# Mutating a minibinder against a Hymenobacter chemoreceptor zinc-binding domain protein

The target is a chemoreceptor zinc-binding domain-containing protein from Hymenobacter.

Target sequence: MNSESDIKQDFETALVKHMLFKSKLRSFLYGTQLAEGPVRDADQCGLGIWIQERWQGPLGSVSEWFELDRVHRQLHAEANKLMDMYQQGFQEQAREGLADLLPLTDRVPRLLQTIQDKLRTPR

Starting minibinder sequence: MSKRRKLFFFFFESLLDVFFPKESEELYSKFIPIVIELEEDNEEEVFRKLSKFLSPRQLRIFKKYYKELKEELK

Co-folded model of the target and the binder:
């Protein structure tokens, strides 16, 4: 195992899982019925599972790893609030809240890239 | 567009940003017409069309998550 290619593909998978979360949240707020747990709960999210599976490896020595976990959990807390707002009948306000959440969602790709770069450049 | 198709569309739109971060705008104009037609009865035809833009690895990722979303929405 090992190569730079394997690391790149693993982080690409994490990014795809994050995009799936974003797509499900957006789709829920536009009326799609779907399993709410993976959108509301960081520990049921594919990215969340990916993070926990790797907590004890060399990734745990990179400070951005802890920030990734924290930002990811914050995203689910905010998503949960928007989903509650939608179900309480404030559907347009919930959709507007998604726009306010987008900058936080964009931090995940940047953190993943930074972590990946640090793994490929020893320090 | 059905609610199920909206989820697929939103996800596939985001997936292009992962695969082609610098060229997604141009590729959207080629990608969108293909994905809009996606139904259960034309999956192989759509996959064949996508194979002209996606590498075999990218297509496998696309198919994997398409199947996961489809299963979830049953």
């Amino acid at each position: 195992m090992n190569s730079e290619s394997d690391i790149k593909q693993d982080f690409e998978t994490a990014l795809v899982k994050h995009m799936l979360f974003k797509s499900k949240l957006r789709s829920f707020l536009y009326g799609t019925q779907l399993a709410e747990g993976p959108v509301r709960d960081a520990d049921q999210c594919g990215l969340g599972i990916w993070i926990q599976e790797r907590w004890q490896g060399p990734l745990g020595s990179v400070s951005e790893w802890f920030e990734l976990d924290r930002v990811h959990r914050q995203l689910h807390a905010e998503a949960n609030k928007l989903m509650d707002m939608y179900q309480q009948g404030f559907q347009e306000q919930a959709r507007e809240g998604l726009a306010d959440l987008l900058p936080l969602t964009d931090r995940v790709p940047r953190l993943l890239q930074t972590i990946q770069d640090k793994l490929r450049t020893p320090r | 567009m059905s609610k199920r198709r909206k989820l697929f569309f939103f996800f596939f739109e985001s997936l292009l940003d992962v695969f082609f971060p610098k060229e997604s705008e141009e590729l959207y104009s080629k990608f969108i017409p293909i994905v809009i037609e996606l139904e259960e009865d034309n999956e192989e035809e759509v996959f064949r069309k996508l194979s002209k833009f996606l590498s075999p690895r990218q297509l496998r990722i696309f198919k994997k998550y398409y199947k996961e979303l489809k299963e979830e929405l049953k």

Every structure here, and every gain, loss or lack of change in binding, is computed rather than measured.

## 1. Val18 and Lys64

In our computational screen, mutating the binder's Val18 to Arg and Lys64 to Arg is predicted to weaken binding. Helix 1 trades a small hydrophobic side chain for a long cation, while helix 4 keeps its charge. Neither the starting design nor this mutant docks convincingly, so contacts cannot explain the loss. The start remains the parent sequence.

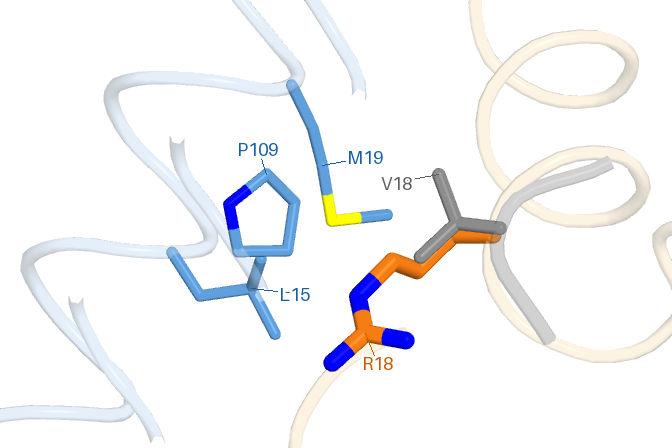
Val18 to Arg near target Leu15, Met19 and Pro109, with the old binder laid onto the new pose, the old side chain gray, the new one orange and target residues blue. Dashes in these pictures mark polar contacts in a single prediction; only those that persist from model to model count as bonds in the text.

## 2. Lys3 and Glu72

Following Lys3 to His and Glu72 to Val, predicted binding is reduced. The binder gives up a charge near each end, and β-branched valine is a poorer helix former than glutamate. That may cost helix 4, but there is no reliable pose to consult.

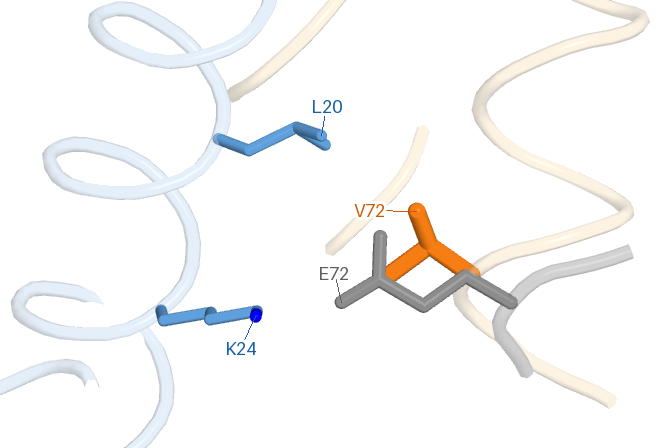
Glu72 to Val near target Leu20 and Lys24, with the old binder overlaid on the new pose.

## 3. Arg57 and Glu72

With Arg57 to Phe and Glu72 to Met, the binder's modelled grip on the target is looser than before. Two charged residues of helix 4 become hydrophobic. Such side chains generally pay only when buried, and this mutant finds no well-defined place on the target to bury them.

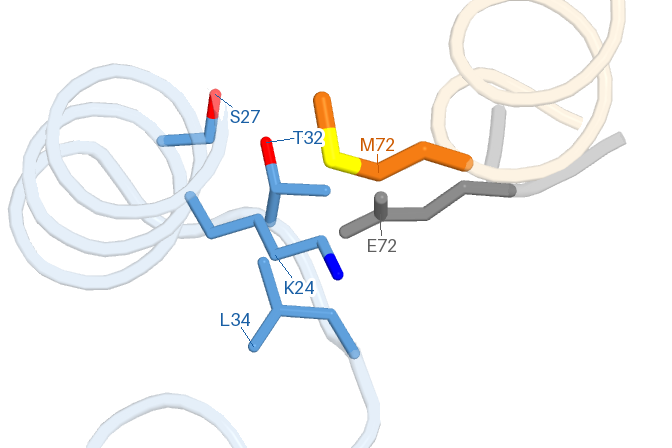
Glu72 to Met near target Lys24, Ser27, Thr32 and Leu34, overlaid in the new pose.

## 4. Val46

Val46 to Leu in the binder is expected to leave affinity about where it is. This conservative mutation adds one methylene to helix 3. The docking stays uncertain, and the mutation is not carried forward.

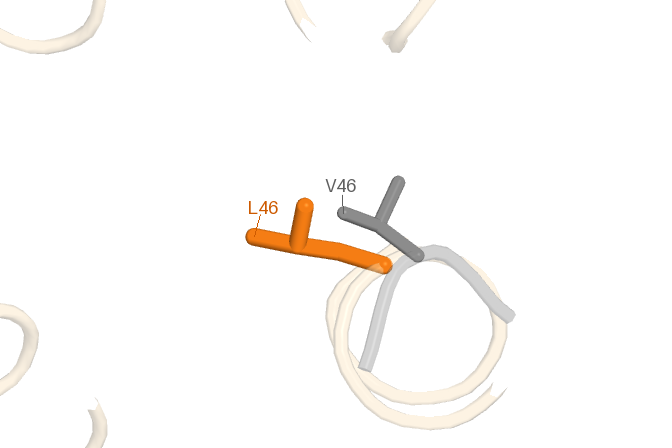
Val46 to Leu overlaid in the new pose, with no target residue close enough to draw.

## 5. Leu7 and Glu72

Should the binder carry Leu7 to Phe and Glu72 to Leu, its affinity is predicted to fall. Helix 1 gains a ring beside an existing run of phenylalanines, and helix 4 again loses an acid. Leucine forms helices well, so helix propensity alone is unlikely to explain the losses involving position 72. The pose remains unresolved.

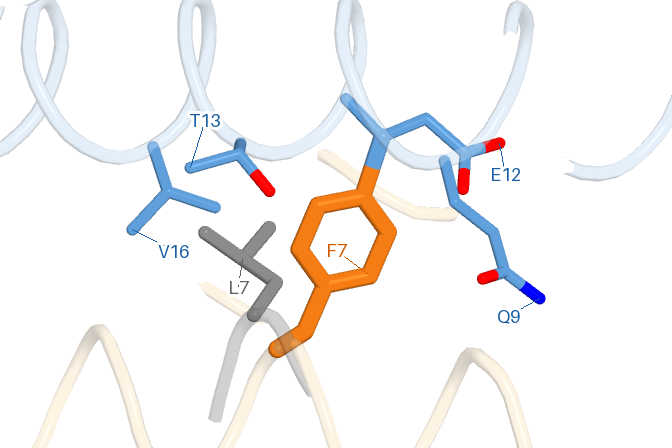
Leu7 to Phe near target Gln9, Glu12, Thr13 and Val16, overlaid in the new pose.

## 6. Phe10 and Leu15

The sequence containing Phe10 to Trp and Leu15 to Ile is predicted to bind more loosely. Both mutations keep binder helix 1 hydrophobic but reshape it, with a larger ring and a branch nearer the backbone. Packing may suffer, though no trustworthy complex shows it.

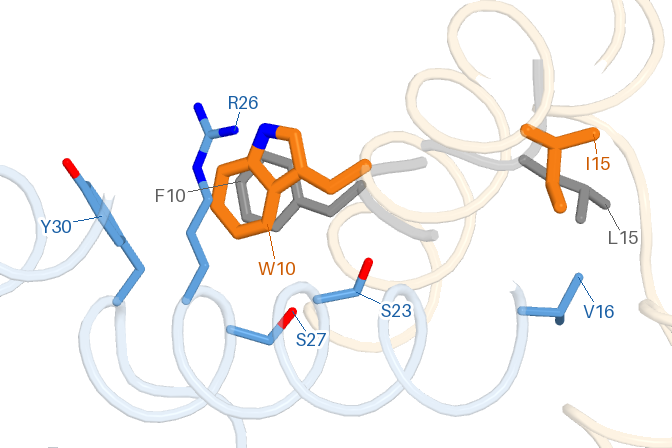
Phe10 to Trp and Leu15 to Ile with target Val16, Ser23, Arg26, Ser27 and Tyr30.

## 7. Arg57 and Glu72

Our screen predicts that Arg57 to Gln with Glu72 to Phe weakens binding. These are the helix 4 charges removed in mutant 3, although binder position 57 now stays polar. Neither combination yields a settled pose.

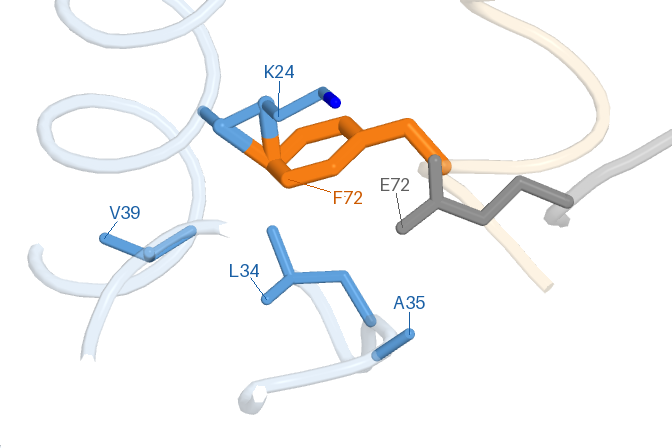
Glu72 to Phe with target Lys24, Leu34, Ala35 and Val39.

## 8. Phe11 and Glu13

After Phe11 to Trp and Glu13 to Asp, computed binding is reduced. In binder helix 1, a ring grows and an acid shortens. Keeping a residue's chemical class does not preserve its reach or shape, but without dependable docking I cannot say which mutation matters.

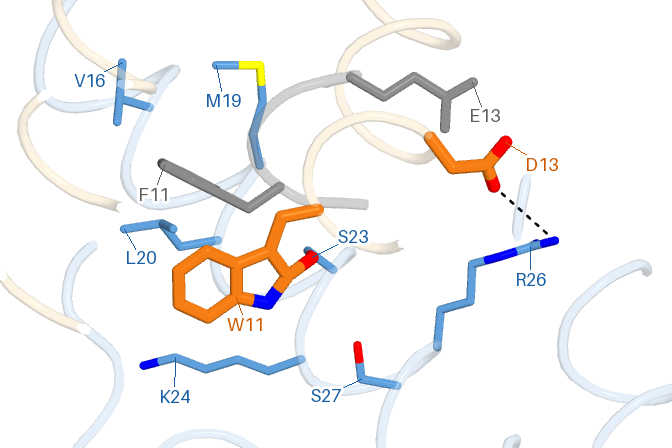
Phe11 to Trp and Glu13 to Asp with target residues including Val16, Met19, Ser23 and Arg26.

## 9. Arg57 and Leu73

The mutant with Arg57 to Leu and Leu73 to Ile has a looser predicted grip than the parent sequence. Binder helix 4 loses a cation at one end and gains β-branching at the other. Each uncharged replacement of Arg57 so far accompanies a loss, but always with a second mutation and no interpretable interface.

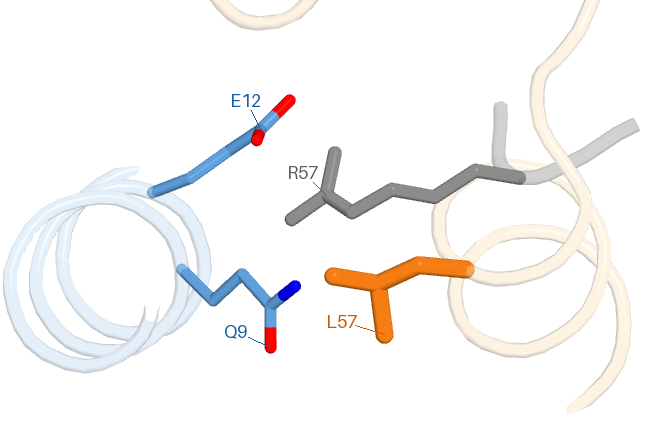
Arg57 to Leu with target Gln9 and Glu12.

## 10. Phe11 and Ile61

Phe11 to Met and Ile61 to Asn in the binder are expected to lower affinity. Helix 1 exchanges a rigid ring for a flexible chain, and helix 4 a hydrocarbon for an amide. Either could disturb hydrophobic packing; the complex is too uncertain to tell.

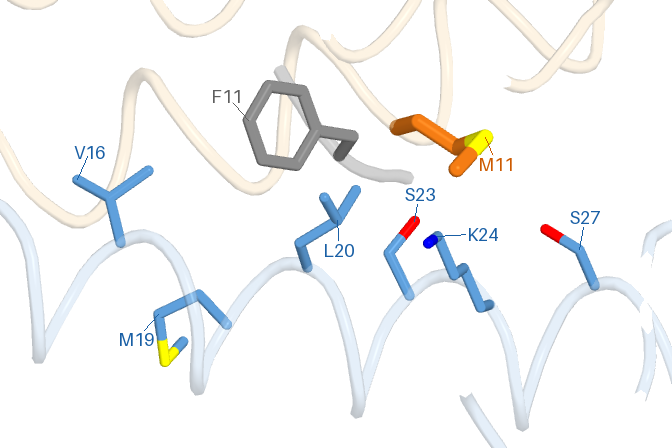
Phe11 to Met with target residues including Val16, Met19, Leu20 and Ser23.

## 11. Lys3 and Glu40

Should the binder carry Lys3 to Asp and Glu40 to Phe, its predicted affinity holds roughly steady. A charge reverses at the start of helix 1 and a loop acid turns aromatic, yet no clear binding mode emerges. The parent sequence stays as it is.

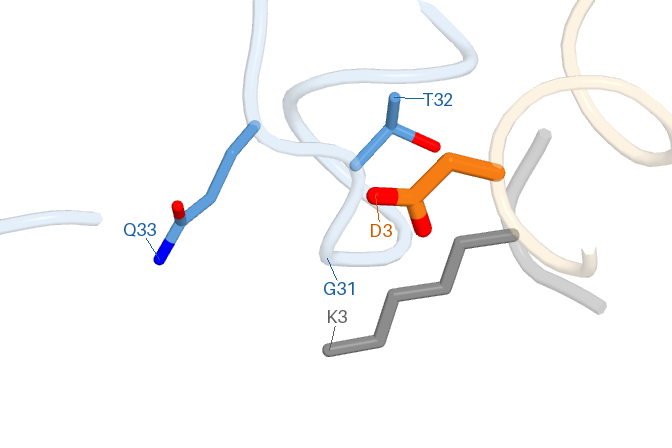
Lys3 to Asp with target Gly31, Thr32 and Gln33.

## 12. Ser14 and Leu73

The sequence containing Ser14 to Trp and Leu73 to Tyr is computed to bind more loosely. Large aromatics, here added to binder helices 1 and 4, can anchor an interface when they meet a matching hollow. These leave the binder's placement in doubt.

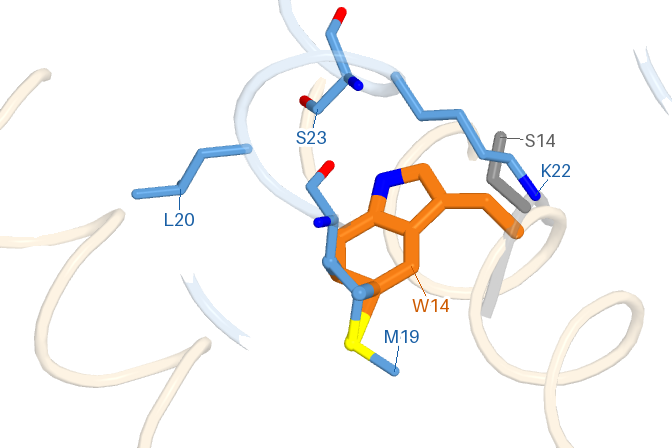
Ser14 to Trp near target Met19, Leu20, Lys22 and Ser23, overlaid in the new pose.

## 13. Leu15 and Tyr65

In the screen, Leu15 to Tyr with Tyr65 to Arg is predicted to weaken binding. Binder helix 1 gains a phenol ring, while helix 4 trades one for a positive charge. There are no credible contacts to account for the result.

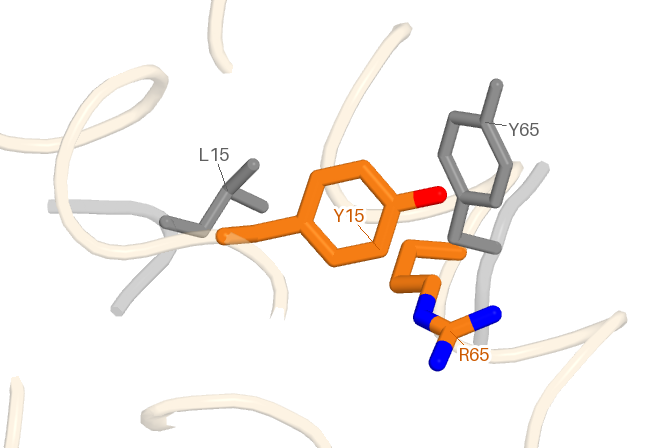
Leu15 to Tyr and Tyr65 to Arg overlaid in the new pose, with no target residue close enough to draw.

## 14. Val18 and Arg57

Following Val18 to His and Arg57 to Lys, predicted binding is essentially unaltered. Unlike the parent sequence, this mutant has a readable pose: His18 on binder helix 1 rests against target Met19, while binder Lys57 on helix 4 makes no persistent contact. That brings no clear advantage, and neither mutation is kept.

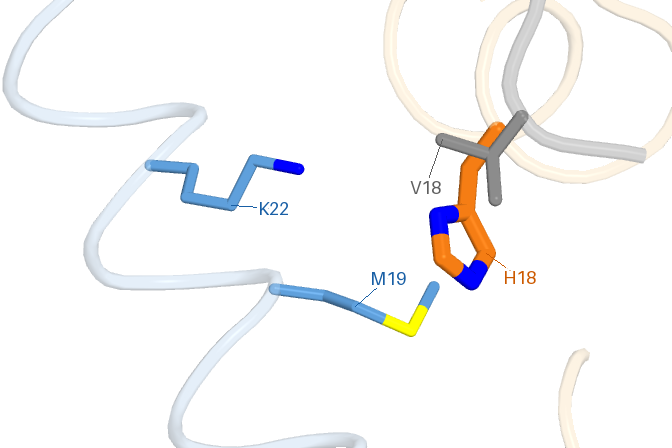
Val18 to His near target Met19 and Lys22, overlaid in the new pose.

## 15. Lys6

With Lys6 to Asn, the binder's modelled grip is tighter than before, and this mutant becomes the parent sequence. Uncertain docking gives way to a defined pose, in which Asn6 on helix 1 just grazes target Ser27, Tyr30 and Thr32.

This lone mutation earns the credit, though such light contacts hardly explain it. My inference is that removing a long cation from the binder's basic N-terminus eases its approach to a target helix bearing Lys22, Lys24 and Arg26.

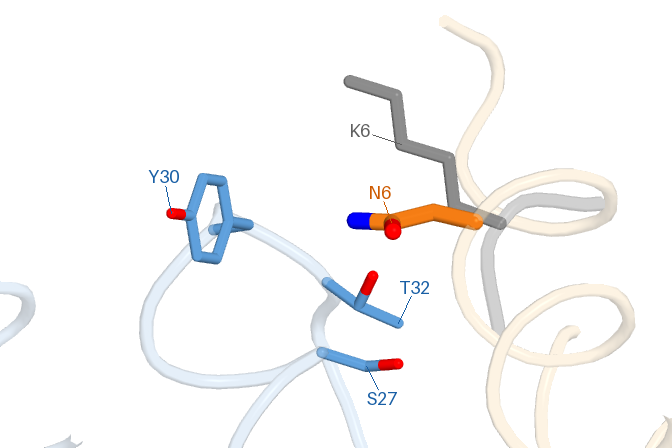
Lys6 to Asn with target Ser27, Tyr30 and Thr32.

## 16. Phe11 and Ser14

Phe11 to Lys and Ser14 to Glu in binder helix 1 are expected to lower affinity sharply. In the parent sequence, Phe11 lies against target Val16, Met19, Leu20 and Ser23, with a backbone hydrogen bond to that serine, and binder Ser14 meets target Met19. The mutant loses its defined pose.

I suspect the main cost is putting a charge where a ring covers a hydrophobic patch. That would fit the losses with Trp and Met at position 11 if shape also matters, but no mutant isolates this position.

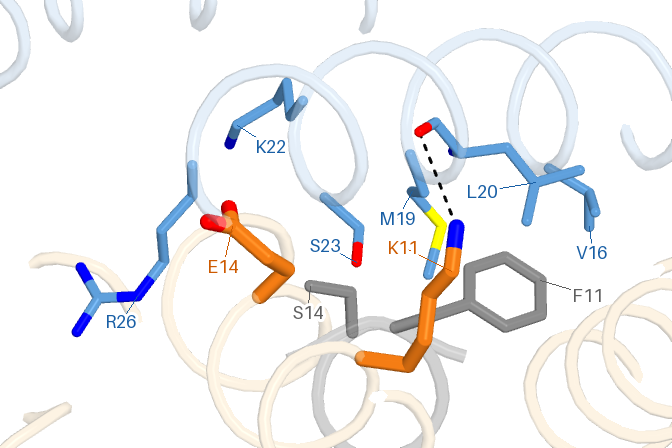
Phe11 to Lys and Ser14 to Glu with target Val16, Met19, Leu20, Lys22, Ser23 and Arg26.

## 17. Glu72 and Leu73

Should the binder carry Glu72 to Lys and Leu73 to Ala, its affinity is predicted to fall steeply. In the parent sequence, Glu72 on helix 4 forms a salt bridge with target Lys24, leans on target Leu34 and hydrogen-bonds to the backbone of target Ala35. Binder Leu73 only brushes target Thr32 and Gln33.

The mutant no longer docks reliably. Losing the carboxylate is a plausible cause, consistent with the Val, Met, Leu and Phe mutants at position 72, and lysine could add repulsion. Trimming Leu73 may contribute too.

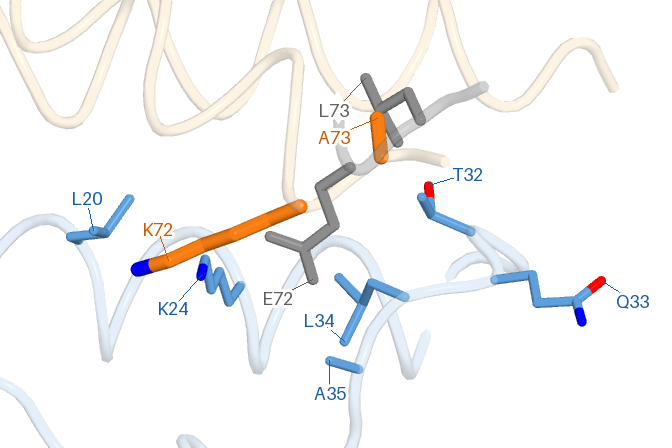
Glu72 to Lys and Leu73 to Ala laid onto the earlier pose, with target Leu20, Lys24 and Thr32 through Ala35.

## 18. Ser51 and Glu68

The sequence containing Ser51 to Gly and Glu68 to Ile is predicted to bind far more tightly, and becomes the parent sequence. Binder position 51, in helix 3, has no lasting target contact before or after. Glu68 in helix 4 has none either, but Ile68 nestles against target Glu12, Thr13 and Val16. Isoleucine is the likelier contributor, offering nonpolar surface where an acid would suit target Glu12 and Val16 poorly, although an indirect effect of glycine remains possible.

The pose also shifts. Binder Asn6 gains a hydrogen bond to target Thr32, and binder Phe10 meets target Tyr30. A backbone hydrogen bond to target Ser23 passes from binder Phe11 to Leu7, while those two residues lose their packing against target Leu20 and Ser27, respectively.

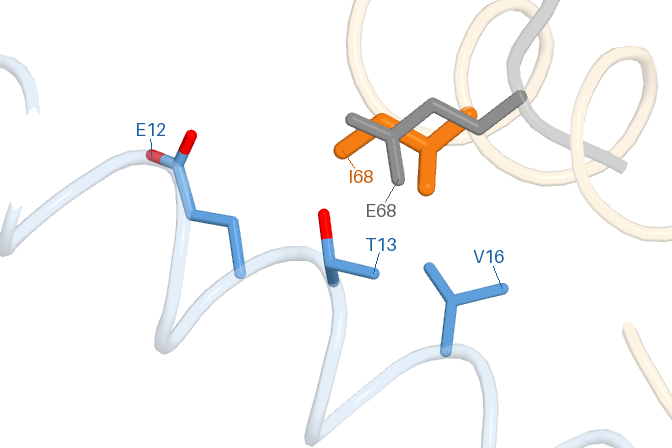
Glu68 to Ile near target Glu12, Thr13 and Val16, overlaid in the new pose.

## 19. Ser14 and Val18

In our screen, Ser14 to Asp with Val18 to Arg is predicted to strengthen binding, and both helix 1 mutations are kept. Asp14 retains serine's contact with target Met19 and adds a salt bridge to target Lys22. Binder Val18 only skims target Leu15, Met19 and Pro109, whereas Arg18 packs against that leucine and proline, at the price of bringing its charge near target Lys22. Elsewhere, binder Phe11 regains its backbone hydrogen bond to target Ser23, and binder Tyr65 leaves target Leu15.

Asp14 may offset the repulsion between the two cations, but the mutations cannot be separated. Context probably matters: Arg18 accompanies a loss in mutant 1, as does an acid at position 14 in mutant 16, each with a different partner and parent sequence.

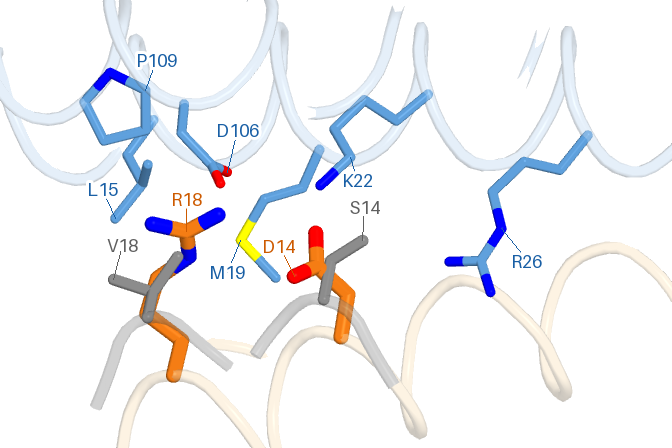
Ser14 to Asp and Val18 to Arg with target Leu15, Met19, Lys22, Arg26, Asp106 and Pro109.

## What this target wants from a binder

The best design is mutant 19, which carries Lys6 to Asn, Ser14 to Asp, Val18 to Arg, Ser51 to Gly and Glu68 to Ile. It is predicted to bind far better than the start, through a confidently modelled interface.

Final sequence: MSKRRNLFFFFFEDLLDRFFPKESEELYSKFIPIVIELEEDNEEEVFRKLGKFLSPRQLRIFKKYYKILKEELK

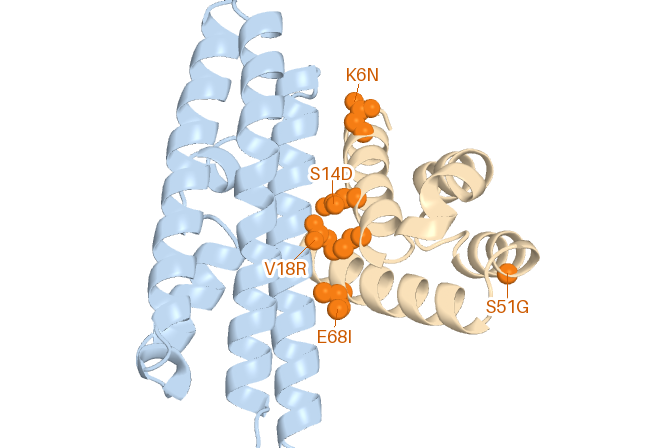
The final complex, with the target pale blue, the binder pale orange and side chains that differ from the start as orange spheres.

The predictions favor a hydrophobic center supplied by binder helices 1 and 4. On helix 1, Phe11 covers target Val16 and Met19, binder Phe10 spans target Ser23, Arg26, Ser27 and Tyr30, and binder Leu7 meets target Ser23 and Lys24. On helix 4, aromatic Tyr65 and aliphatic Ile68 share target Glu12 and Val16, while binder Leu69 and Leu73 cover target Leu20.

Around that center they favor complementary charges. Binder acids at 13, 14 and 72 pair with target Arg26, Lys22 and Lys17, respectively, the last replacing Lys24 of the earlier pose. Binder Lys64 pairs with target Glu12 despite nearby target Lys8. A small neutral amide suits binder position 6, beside target Thr32, and a long arginine at binder position 18 reaches target Leu15 and Pro109, at least alongside binder Asp14.

The predictions argue against lysine at binder position 6 and, on the weaker evidence of paired mutations, against replacing Phe11, removing the acid at 72, or putting tryptophan at 10 or 14.